Biochemist: The target is the putative ribonuclease VapC45 from Mycobacterium tuberculosis: MQPDRNLLADLDHIFVDRSLGAVQVPQLLRDAGFRLTTMREHYGETQAQSVSDHKWIAMTAECGWIGFHKDANIRRNAVERRTVLDTGARLFCVPRADILAEQVAARYIASLAAIARAARFPGPFIYTVHPSKIVRVL

The starting binder is an antibody Fv: VH: EVQLVESGAEVKKPGSSVKVSCKASGYTFKKYVMHWVRQAPGQGLEWMGGIDPKRGITYYAQKFQGRVTITADESTSTAYMELSSLRSEDTAVYYCARAKKKPAWVLGVWGQGTTVTVSS VL: QSALTQPASVSGSLGQSVTISCTGTSSDLKNLFLVSWYQQHPGKAPNLMIYETTRISGVSNRFSGSKSGNTASLTISGLQAEDEADYYCSSTDSDFNLVFGGGTKLTVL

Modelled complex:
């Protein structure tokens, strides 16, 4: 299914956390037309290995970006949830650790309309990204 | 310090429109979302919508969709709320309220309120 | 009425504690997100007291907030005469509407 070009053009810039992998998921999303920056692209190779969750989450809020990441325990991740509340960040989380890059990218692509609609609102929020829907969890 | 000063009280006929202004001072206007909340006599608070001046995005409560228009003028640091097709149940105090920067859904600074009376 | 239910009134004596509840009554409010509490004295605009469980700067530590599932609570301990006011909770729903509770009138006896 070809992603809607108008939705992609209006969607805020995306930061892709290293939890989604450095290469395959970012490339699949770019091939689908998503505008994004990876951890390594933003911070450089050396710093990217040590950037804390607090730091990149705060950066996305300051830049007006949305964040894509993966966390199987997102509902119980008190530190990240606190950080999002404090920074006003807007995150879209795949709540699985054990799926293929193609499945991860497909989730984001399938939910483009819902993600774009949510991204019109100011943060803070976290949505989990499922195969055919998103669910607010913060 | 931070102030929100609303326009004066209004008396309107049913079917007409009202436009309330909210002049902001003491902060950088475009950095904060501005919300509108009304309160009918003896009733509770009711969110109407808001505007993010930096992004140029407006938000409307479903109840008011199609009747309310929220705008902002950055050059005068003024937000506006216009409510059309007025009915007697629209008689209320209308507040502008500036959100905190984090989070933008928490209303930290309030205007003094504008009384709008709709009567025949 | 509001999809956030508060008791219409509560009362307590000077020095006592009271708790005001705020409960989501719709599927859009089965989890309360970004809960806030406002105090409103007669003839005045509302005043923000608490966001989630954090007191706003200058708010007495007699005020505390808690949240579990579809219910939030405001507890006021050591009641004083100036605590007599209307209290409103707010939350965002699943469509990002900001929803206020119906309000609670606190009477200090």
């Amino acid at each position: 299914m070809q992603p809607d070009r108008n939705l992609l053009a209006d969607l805020d810039h995306i930061f892709v956390d290293r939890s989604l992998g450095a290469v395959q998921v970012p490339q699949l999303l770019r091939d689908a037309g998503f505008r994004l920056t990876t951890m390594r692209e933003h911070y450089g190779e050396t710093q990217a290995q040590s950037v804390s969750d607090h730091k990149w989450i705060a950066m996305t809020a300051e830049c007006g970006w949305i964040g894509f990441h993966k966390d199987a325990n997102i509902r119980r991740n008190a530190v990240e949830r606190r950080t999002v509340l404090d920074t006003g960040a807007r995150l879209f989380c795949v709540p699985r650790a054990d799926i293929l890059a193609e499945q991860v990218a497909a989730r984001y692509i399938a939910s483009l309309a819902a993600i774009a609609r949510a991204a019109r609102f100011p943060g803070p929020f976290i949505y989990t990204v499922h195969p055919s829907k998103i669910v607010r969890v913060l | 310090e931070v102030q929100l000063v609303e326009s004066g009280a209004e008396v309107k006929k049913p079917g007409s429109s009202v436009k309330v202004s909210c002049k902001a001072s003491g902060y950088t206007f475009k950095k904060y979302v501005m919300h509108w909340v009304r309160q009918a006599p003896g009733q509770g608070l009711e969110w109407m919508g808001g505007i993010d001046p930096k992004r140029g995005i407006t938000y409307y409560a479903q109840k008011f969709q199609g009747r309310v228009t929220i705008t902002a003028d950055e050059s005068t640091s003024t937000a506006y709320m216009e409510l059309s097709s007025l009915r007697s149940e629209d008689t209320a105090v209308y507040y502008c309220a500036r959100a905190k920067k984090k989070p933008a859904w928490v209303l930290g600074v309030w205007g003094q309120g504008t009384t709008v009376t709709v009567s025949s | 009425q509001s999809a956030l239910t508060q008791p219409a009134s509560v009362s307590g004596s000077l020095g006592q504690s009271v708790t005001i509840s705020c409960t989501g009554t719709s599927s859009d409010l089965k989890n309360l997100f970004l809960v806030s509490w406002y105090q409103q004295h007669p003839g005045k605009a509302p005043n923000l007291m608490i966001y989630e469980t954090t007191r706003i700067s200058g708010v007495s530590n007699r005020f505390s907030g808690s949240k579990s599932g579809n219910t939030a609570s405001l507890t006021i301990s050591g009641l004083q005469a100036e605590d007599e006011a209307d209290y409103y909770c707010s939350s965002t729903d699943s469509d990002f509407n900001l929803v206020f509770g119906g309000g609670t009138k606190l009477t200090v006896l």

How does it sit?

Structural biologist: All the structures and outcomes here come from computational predictions assessed at the interface, not from measurements. Numbering runs sequentially along each chain. Heavy-chain CDR2 and CDR3 gather around the target's loop from Phe121 to Pro124, while the light chain covers target strand residues Phe125, Tyr127 and Arg136 to Leu138.

Biochemist: Call the best design at any point the parent sequence. Heavy-chain Lys102 forms a salt bridge with target Glu62 and touches Thr87. Would K102Y bind better or worse?

Structural biologist: Worse, by prediction. Tyrosine lies against target Asp86, Thr87 and Gly88 and hydrogen-bonds to the Thr87 backbone. That apparently fails to repay losing the salt bridge and hydrogen bonds to target Pro122 and Arg136.

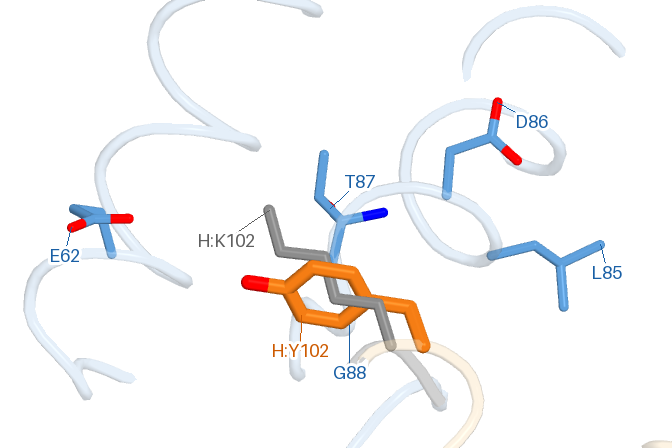
Heavy-chain K102Y, with the old side chain gray, the new one orange, and target residues, including Glu62 and Thr87, blue. These views use one predicted model apiece and draw its polar contacts as dashes; only those that persist from model to model count as bonds in the text.

Biochemist: Heavy-chain Lys30 has no consistent target contact. Is K30N a gain-of-affinity swap?

Structural biologist: No, predicted affinity is essentially unchanged. Asparagine finds no steady partner either, which probably explains it.

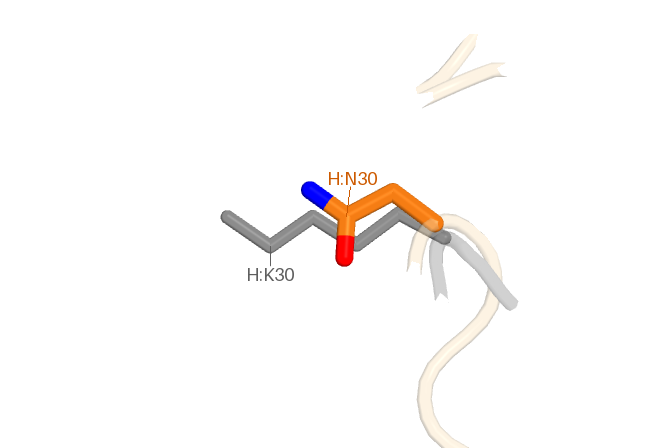
Heavy-chain K30N, with no target residue near enough to draw.

Biochemist: Light-chain Leu34 touches target Pro124, light-chain Asp93 bonds through its backbone to target Arg136, and light-chain Phe96 meets target Phe121, Phe125, Tyr127 and Arg136. How does L34G/D93T/F96P affect the bound state?

Structural biologist: Its modelled stability is about the same. Glycine loses contact, threonine keeps the bond, and proline reaches only target Phe121. New backbone hydrogen bonds from light-chain Ser94 and Asp95 to target Tyr127 and Arg117 may compensate.

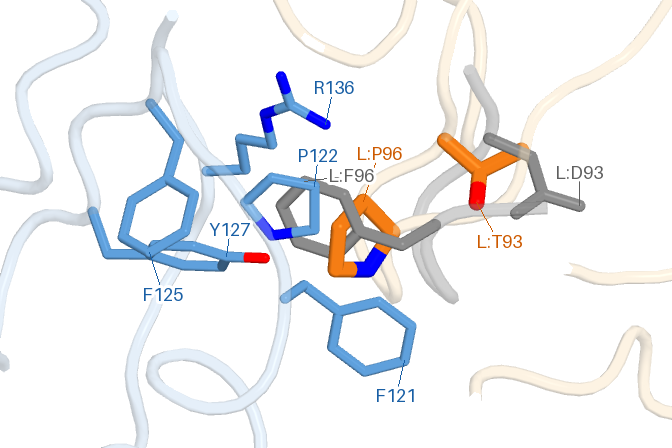
Light-chain D93T/F96P near target Phe121, Phe125, Tyr127 and Arg136.

Biochemist: Heavy-chain Arg55 pairs with target Asp12 and bonds to the Ala119 and Arg120 backbones. Heavy-chain Lys102 pairs with target Glu62, and heavy-chain Ala104 touches target Pro122. Tell me whether R55D/K102Q/A104Q binds better or worse.

Structural biologist: Far worse, as computed. The glutamines touch the target, but aspartate has no steady contact and both salt bridges disappear. Repulsion from target Asp12 may contribute, though no swap is isolated.

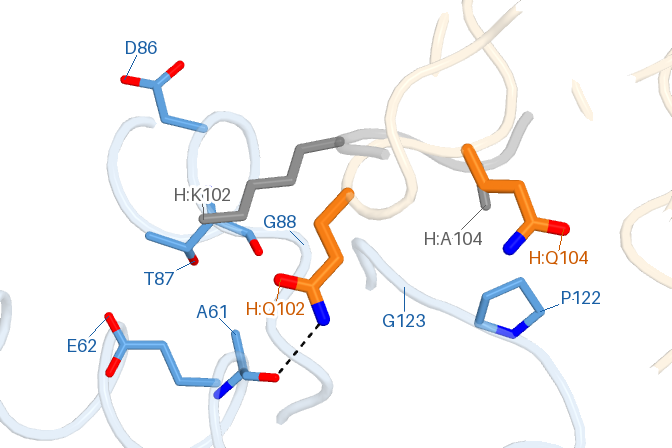
Heavy-chain K102Q/A104Q near target Ala61, Glu62, Thr87 and Pro122.

Biochemist: Light-chain Asp95 only grazes target Phe121. Rate D95S: helps, hurts or neutral?

Structural biologist: Neutral in the prediction. Serine is equally peripheral, suggesting that the charge matters little here.

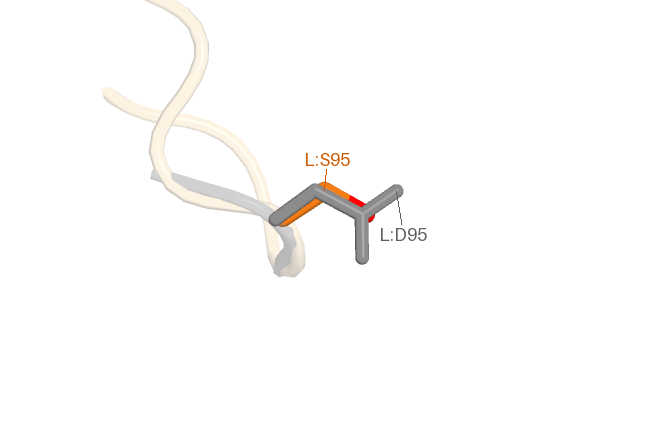
Light-chain D95S, with no target residue close enough to show.

Biochemist: Heavy-chain Lys102 meets target Glu62 and Thr87, heavy-chain Pro103 rests on target Pro124, and heavy-chain Gly108 has no steady contact. What happens to binding with K102Y/P103T/G108D?

Structural biologist: Predicted binding increases, and this becomes the parent sequence. Tyrosine touches target Asp86 and Thr87, threonine keeps the Pro124 contact, and aspartate has no steady partner. Heavy-chain Tyr102 and Ala104 now bond backbone to backbone with target Gly88 and Gly123. Since K102Y alone hurts, its companions probably help the loop settle differently.

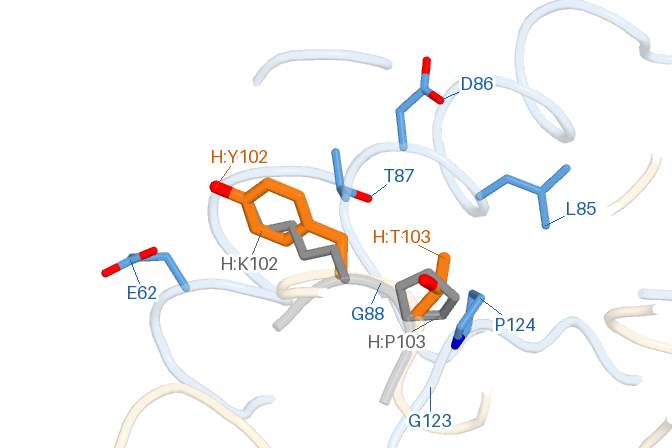
Heavy-chain K102Y/P103T near target Asp86, Thr87, Gly88, Gly123 and Pro124.

Biochemist: With heavy-chain Tyr102 now against target Asp86 and Thr87 and bonded to Gly88, would Y102P bind better or worse?

Structural biologist: Neither; it is predicted to be about the same. Proline keeps the packing but lacks a backbone NH, and the bonds to target Gly88 and Gly123 go. Its rigidity, or a regained bond to target Arg136, may offset that.

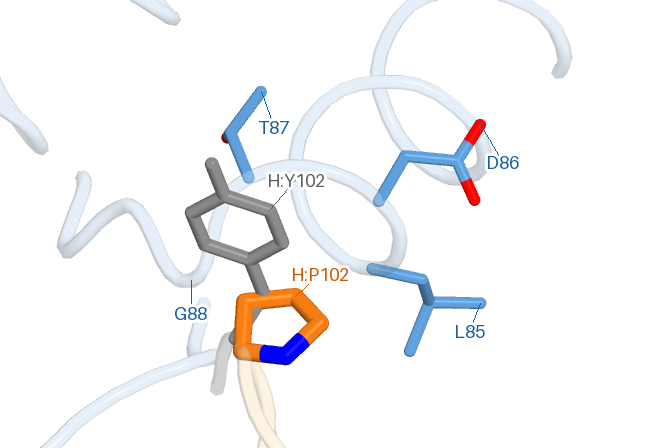
Heavy-chain Y102P beside target Asp86, Thr87 and Gly88.

Biochemist: Heavy-chain Ile57 now just brushes target Arg120, heavy-chain Tyr102 has those same contacts, and light-chain Phe33 covers target Arg136, Val137 and Leu138. Does heavy-chain I57Q/Y102Q with light-chain F33E gain affinity?

Structural biologist: No, predicted affinity falls sharply. Heavy-chain Gln57 bonds to the target's Arg120 backbone, heavy-chain Gln102 keeps only target Thr87, and glutamate pairs with target Arg81. Losing the aromatic cover over the strand is a plausible cost, but the swaps can't be separated.

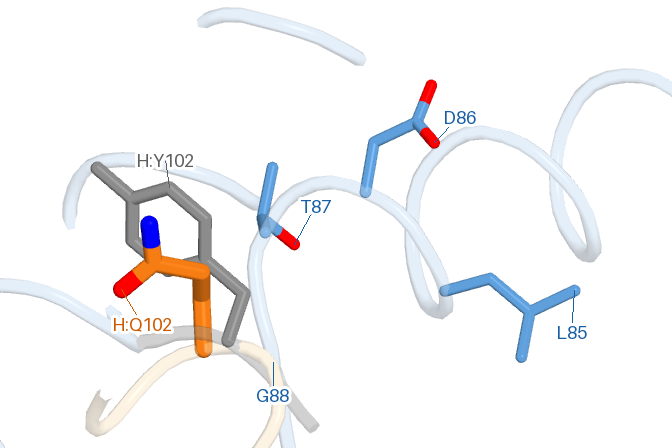
Heavy-chain Y102Q beside target Asp86, Thr87 and Gly88.

Biochemist: Heavy-chain Arg55 holds target Asp12, Ala119 and Arg120; heavy-chain Tyr59 bonds to the target's Arg120 backbone and touches Phe121 and Pro122; heavy-chain Thr103 meets target Pro124. How would you characterise the bound state with R55Y/Y59D/T103I?

Structural biologist: Greatly destabilised in the model. No reliable placement emerges, so new contacts can't be read. Removing two side chains that grip the target's backbone may be responsible.

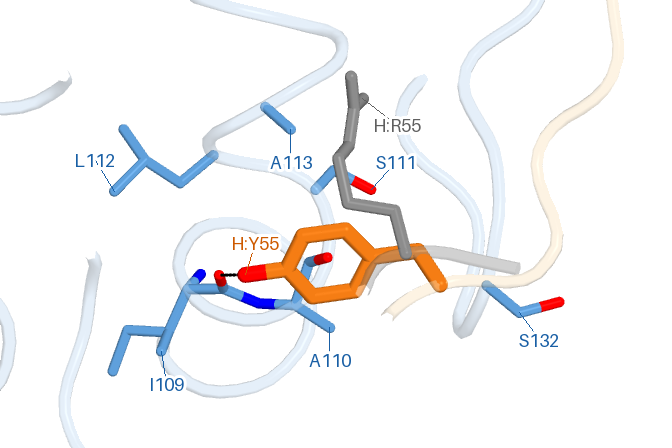
Heavy-chain R55Y, with the old binder laid onto the new pose, near target Ile109 to Ala113 and Ser132.

Biochemist: Heavy-chain Ala104 touches target Pro122 and shares a backbone bond with Gly123. Does A104G leave binding better or worse?

Structural biologist: Better, by prediction, and it joins the parent sequence. Glycine gives up the packing but keeps the bond. Dropping the methyl group probably lets the backbone fit more comfortably against the target loop.

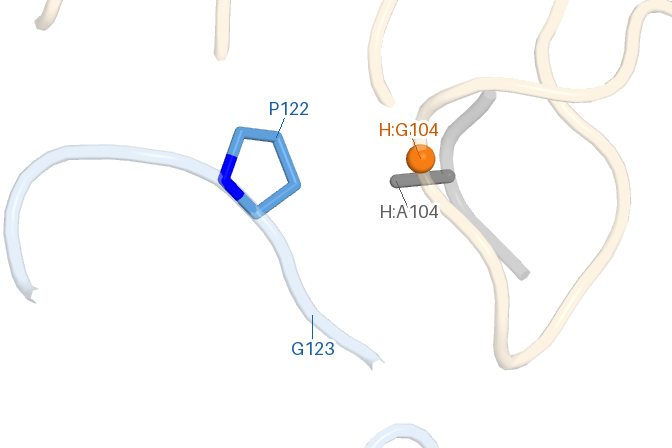
Heavy-chain A104G beside target Pro122 and Gly123.

Biochemist: Light-chain Thr92 hydrogen-bonds to target Arg136. Does T92Q help or hurt, or is it neutral?

Structural biologist: Neutral, as modelled. Glutamine also bonds to that arginine, so either polar side chain seems adequate. The parent sequence keeps threonine.

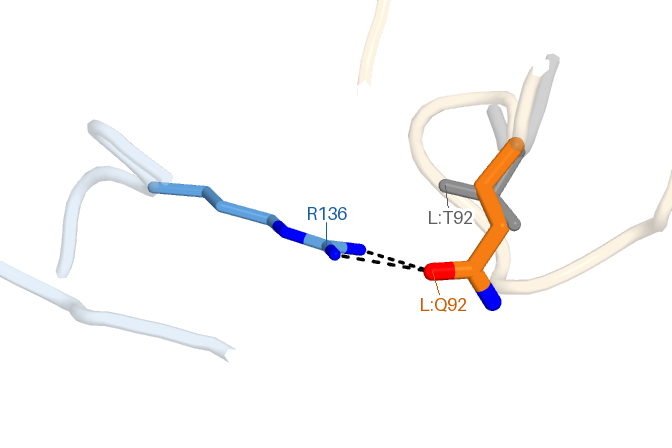
Light-chain T92Q beside target Arg136.

Biochemist: Heavy-chain Tyr102 still lies against target Asp86 and Thr87 and bonds to Gly88. What happens if Y102G goes in?

Structural biologist: Predicted binding increases slightly, and the swap enters the parent sequence. Only the backbone bond to target Gly88 remains. The ring appears dispensable, and glycine's freedom may ease the loop's fit.

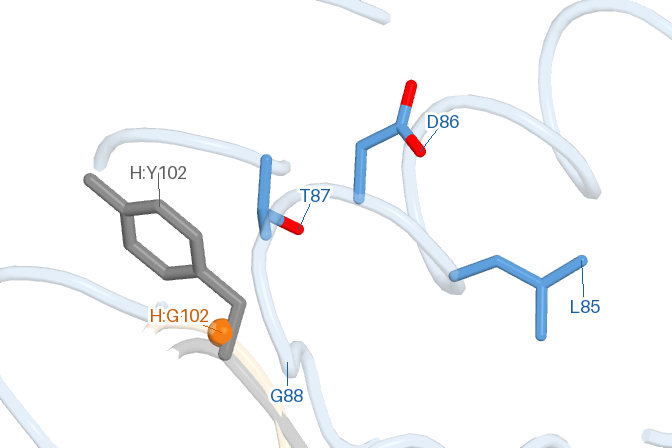
Heavy-chain Y102G beside target Asp86, Thr87 and Gly88.

Biochemist: Heavy-chain Gly104 makes just its backbone bond to target Gly123. Would G104A bind better or worse than this parent sequence?

Structural biologist: Worse, in the prediction. Alanine keeps the bond and touches target Pro122, but heavy-chain Val33 and Arg55 lose their packing against target Pro122 and Arg120. Even a methyl group seems to crowd this spot.

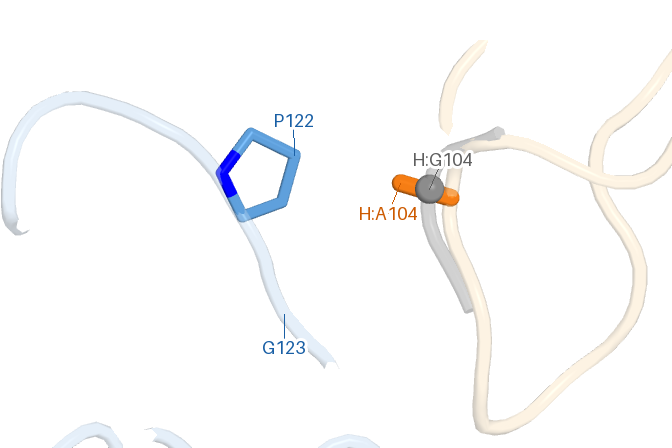
Heavy-chain G104A beside target Pro122 and Gly123.

Biochemist: Heavy-chain Gly102 and Gly104 bond to target Gly88 and Gly123, while light-chain framework residue Tyr51 touches target Leu85 and bonds to its backbone. Does heavy-chain G102N/G104I with light-chain Y51F gain affinity?

Structural biologist: No, computed affinity drops steeply. Asparagine adds a bond to the target's Asp86 backbone, but isoleucine trades its bond for contact with target Pro122, and phenylalanine, lacking the hydroxyl, only packs. Heavy-chain Arg55 also loses its salt bridge. Crowding by isoleucine would fit the alanine result, though it isn't isolated.

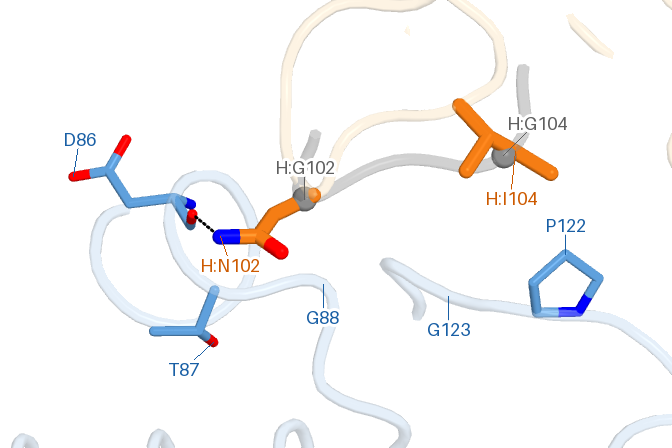
Heavy-chain G102N/G104I near target Asp86, Gly88, Pro122 and Gly123.

Biochemist: In this parent sequence, heavy-chain Ile57 leans on target Arg120. What is the impact of I57V on the bound state?

Structural biologist: It is predicted to be destabilised. The shorter valine hardly reaches the arginine. That packing probably matters, since hydrogen bonds gained elsewhere don't rescue the design, although a contact with target Leu85 goes too.

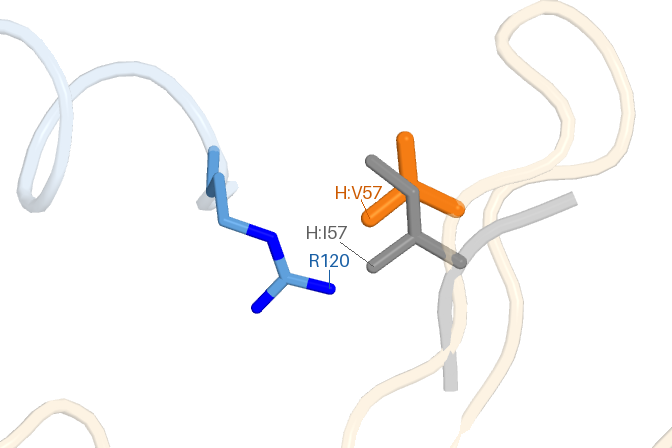
Heavy-chain I57V beside target Arg120.

Biochemist: Heavy-chain Leu107 has no steady contact, light-chain Leu34 touches target Pro124, and light-chain Phe96 nestles among target Ala118, Phe121, Phe125 and Tyr127. Tell me how heavy-chain L107I with light-chain L34G/F96P compares.

Structural biologist: Predicted binding is slightly worse. Neither isoleucine nor glycine engages, and proline keeps only target Phe121. The lost hydrophobic packing seems to narrowly outweigh a new hydrogen bond to target Arg117.

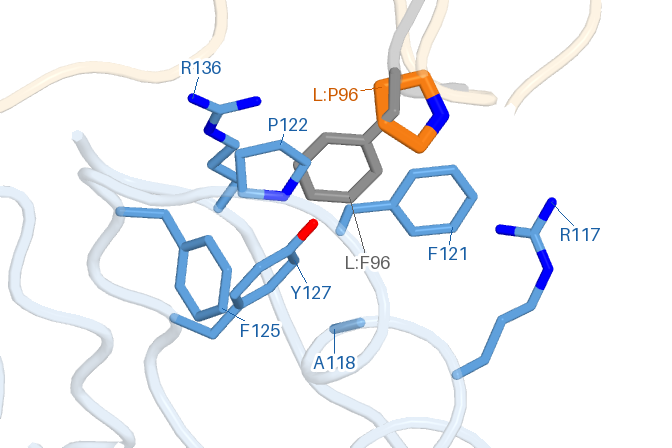
Light-chain F96P near target Arg117, Ala118, Phe121, Phe125 and Tyr127.

Biochemist: Heavy-chain Gly102 bonds to target Gly88, heavy-chain Thr103 touches target Pro124, and heavy-chain Val106 has no lasting contact. How do you rate G102P/T103S/V106A?

Structural biologist: Neutral, as computed. Proline exchanges the bond for packing against target Asp86 and Thr87, serine skims target Gly123 and Pro124, and alanine stays uninvolved. The gains and losses may simply cancel.

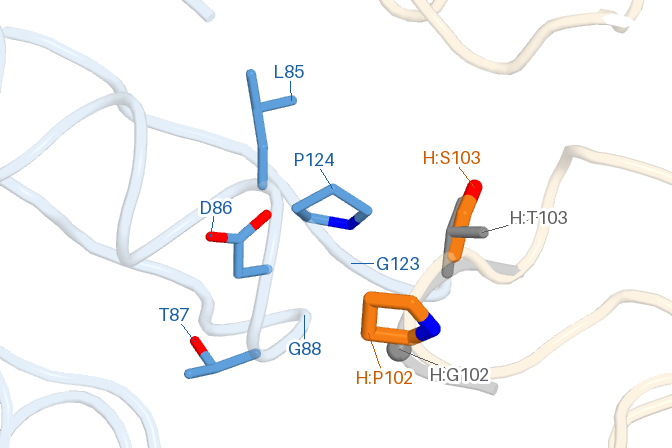
Heavy-chain G102P/T103S near target Asp86, Thr87, Gly88, Gly123 and Pro124.

Biochemist: Heavy-chain Gly102, Thr103 and Gly104 meet target Gly88, Pro124 and Gly123 respectively. What happens to binding with G102K/T103V/G104A?

Structural biologist: It is expected to decrease. The new side chains touch target Thr87, Pro124 and Pro122, but both backbone bonds vanish. Alanine probably contributes, because it hurts alone.

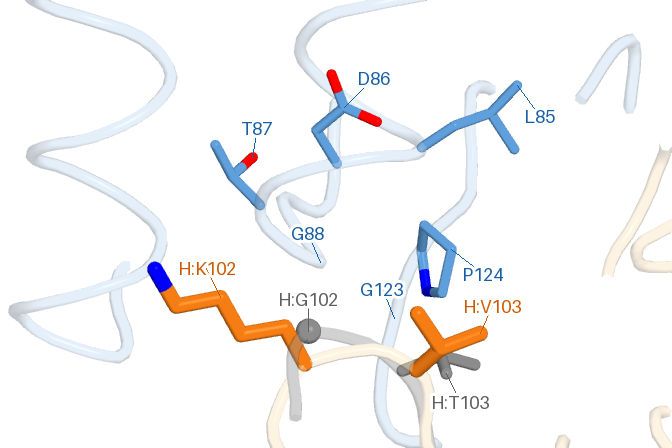
Heavy-chain G102K/T103V near target Thr87, Gly88, Gly123 and Pro124.

Biochemist: Heavy-chain Arg55 pairs with target Asp12 and bonds to the Ala119 and Arg120 backbones, but sits near the target's like-charged Arg90. Would R55L bind better or worse?

Structural biologist: Worse, by prediction. Leucine settles against target Phe121 and Pro122, but its side chain forms neither salt bridges nor hydrogen bonds. Arginine's polar network apparently outweighs any repulsion.

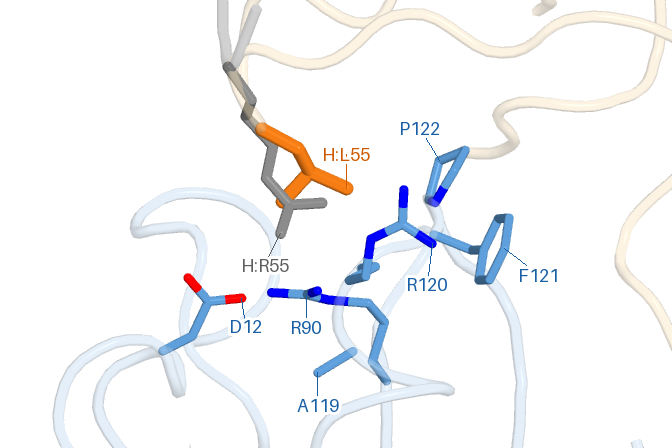
Heavy-chain R55L near target Asp12, Arg90 and Ala119 to Pro122.

Biochemist: Which design is best overall?

Structural biologist: The one carrying heavy-chain K102G/P103T/A104G/G108D, with the light chain unchanged. Its interface is confidently modelled, and it is predicted to bind far better than the start: VH: EVQLVESGAEVKKPGSSVKVSCKASGYTFKKYVMHWVRQAPGQGLEWMGGIDPKRGITYYAQKFQGRVTITADESTSTAYMELSSLRSEDTAVYYCARAKKGTGWVLDVWGQGTTVTVSS VL: QSALTQPASVSGSLGQSVTISCTGTSSDLKNLFLVSWYQQHPGKAPNLMIYETTRISGVSNRFSGSKSGNTASLTISGLQAEDEADYYCSSTDSDFNLVFGGGTKLTVL

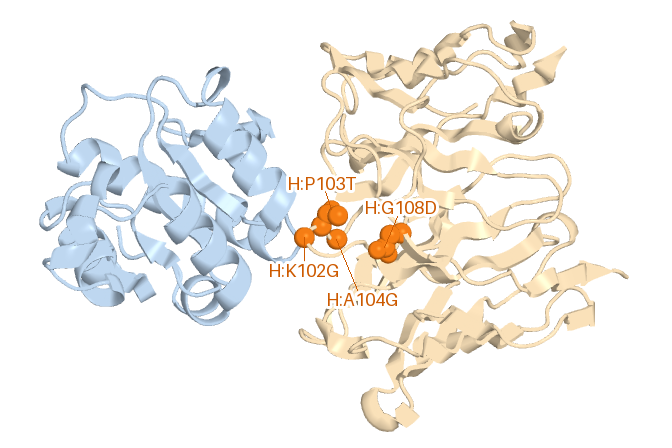
The whole final complex, with the target pale blue, the binder pale orange, and side chains that differ from the start as orange spheres.

Biochemist: So what does this target want from a binder?

Structural biologist: The predictions favor a heavy-chain CDR3 that meets target Gly88 and Gly123 backbone to backbone. Glycine is plainly preferred at heavy-chain 104 and only slightly at 102, where proline is also tolerated. Heavy-chain Thr103 and Asp108 arrive together, so their separate worth is unknown.

In heavy-chain CDR2, they favor Arg55 for its bonds to target Asp12 and the helix-end backbone, and Ile57 for its reach to target Arg120. Aromatics supply much of the packing: heavy-chain Tyr59 and Trp105 on target Phe121 and Pro122, light-chain Phe33 and Phe96 on the target strands, and light-chain Tyr51 on target Leu85. None of those is swapped alone, and designs lacking light-chain Phe96 lose little or nothing. Light-chain 92 accepts threonine or glutamine as a partner for target Arg136.

The predictions argue against adding bulk at heavy-chain 104, shortening heavy-chain Ile57, or trading the polar network of heavy-chain Arg55 for hydrophobic contact.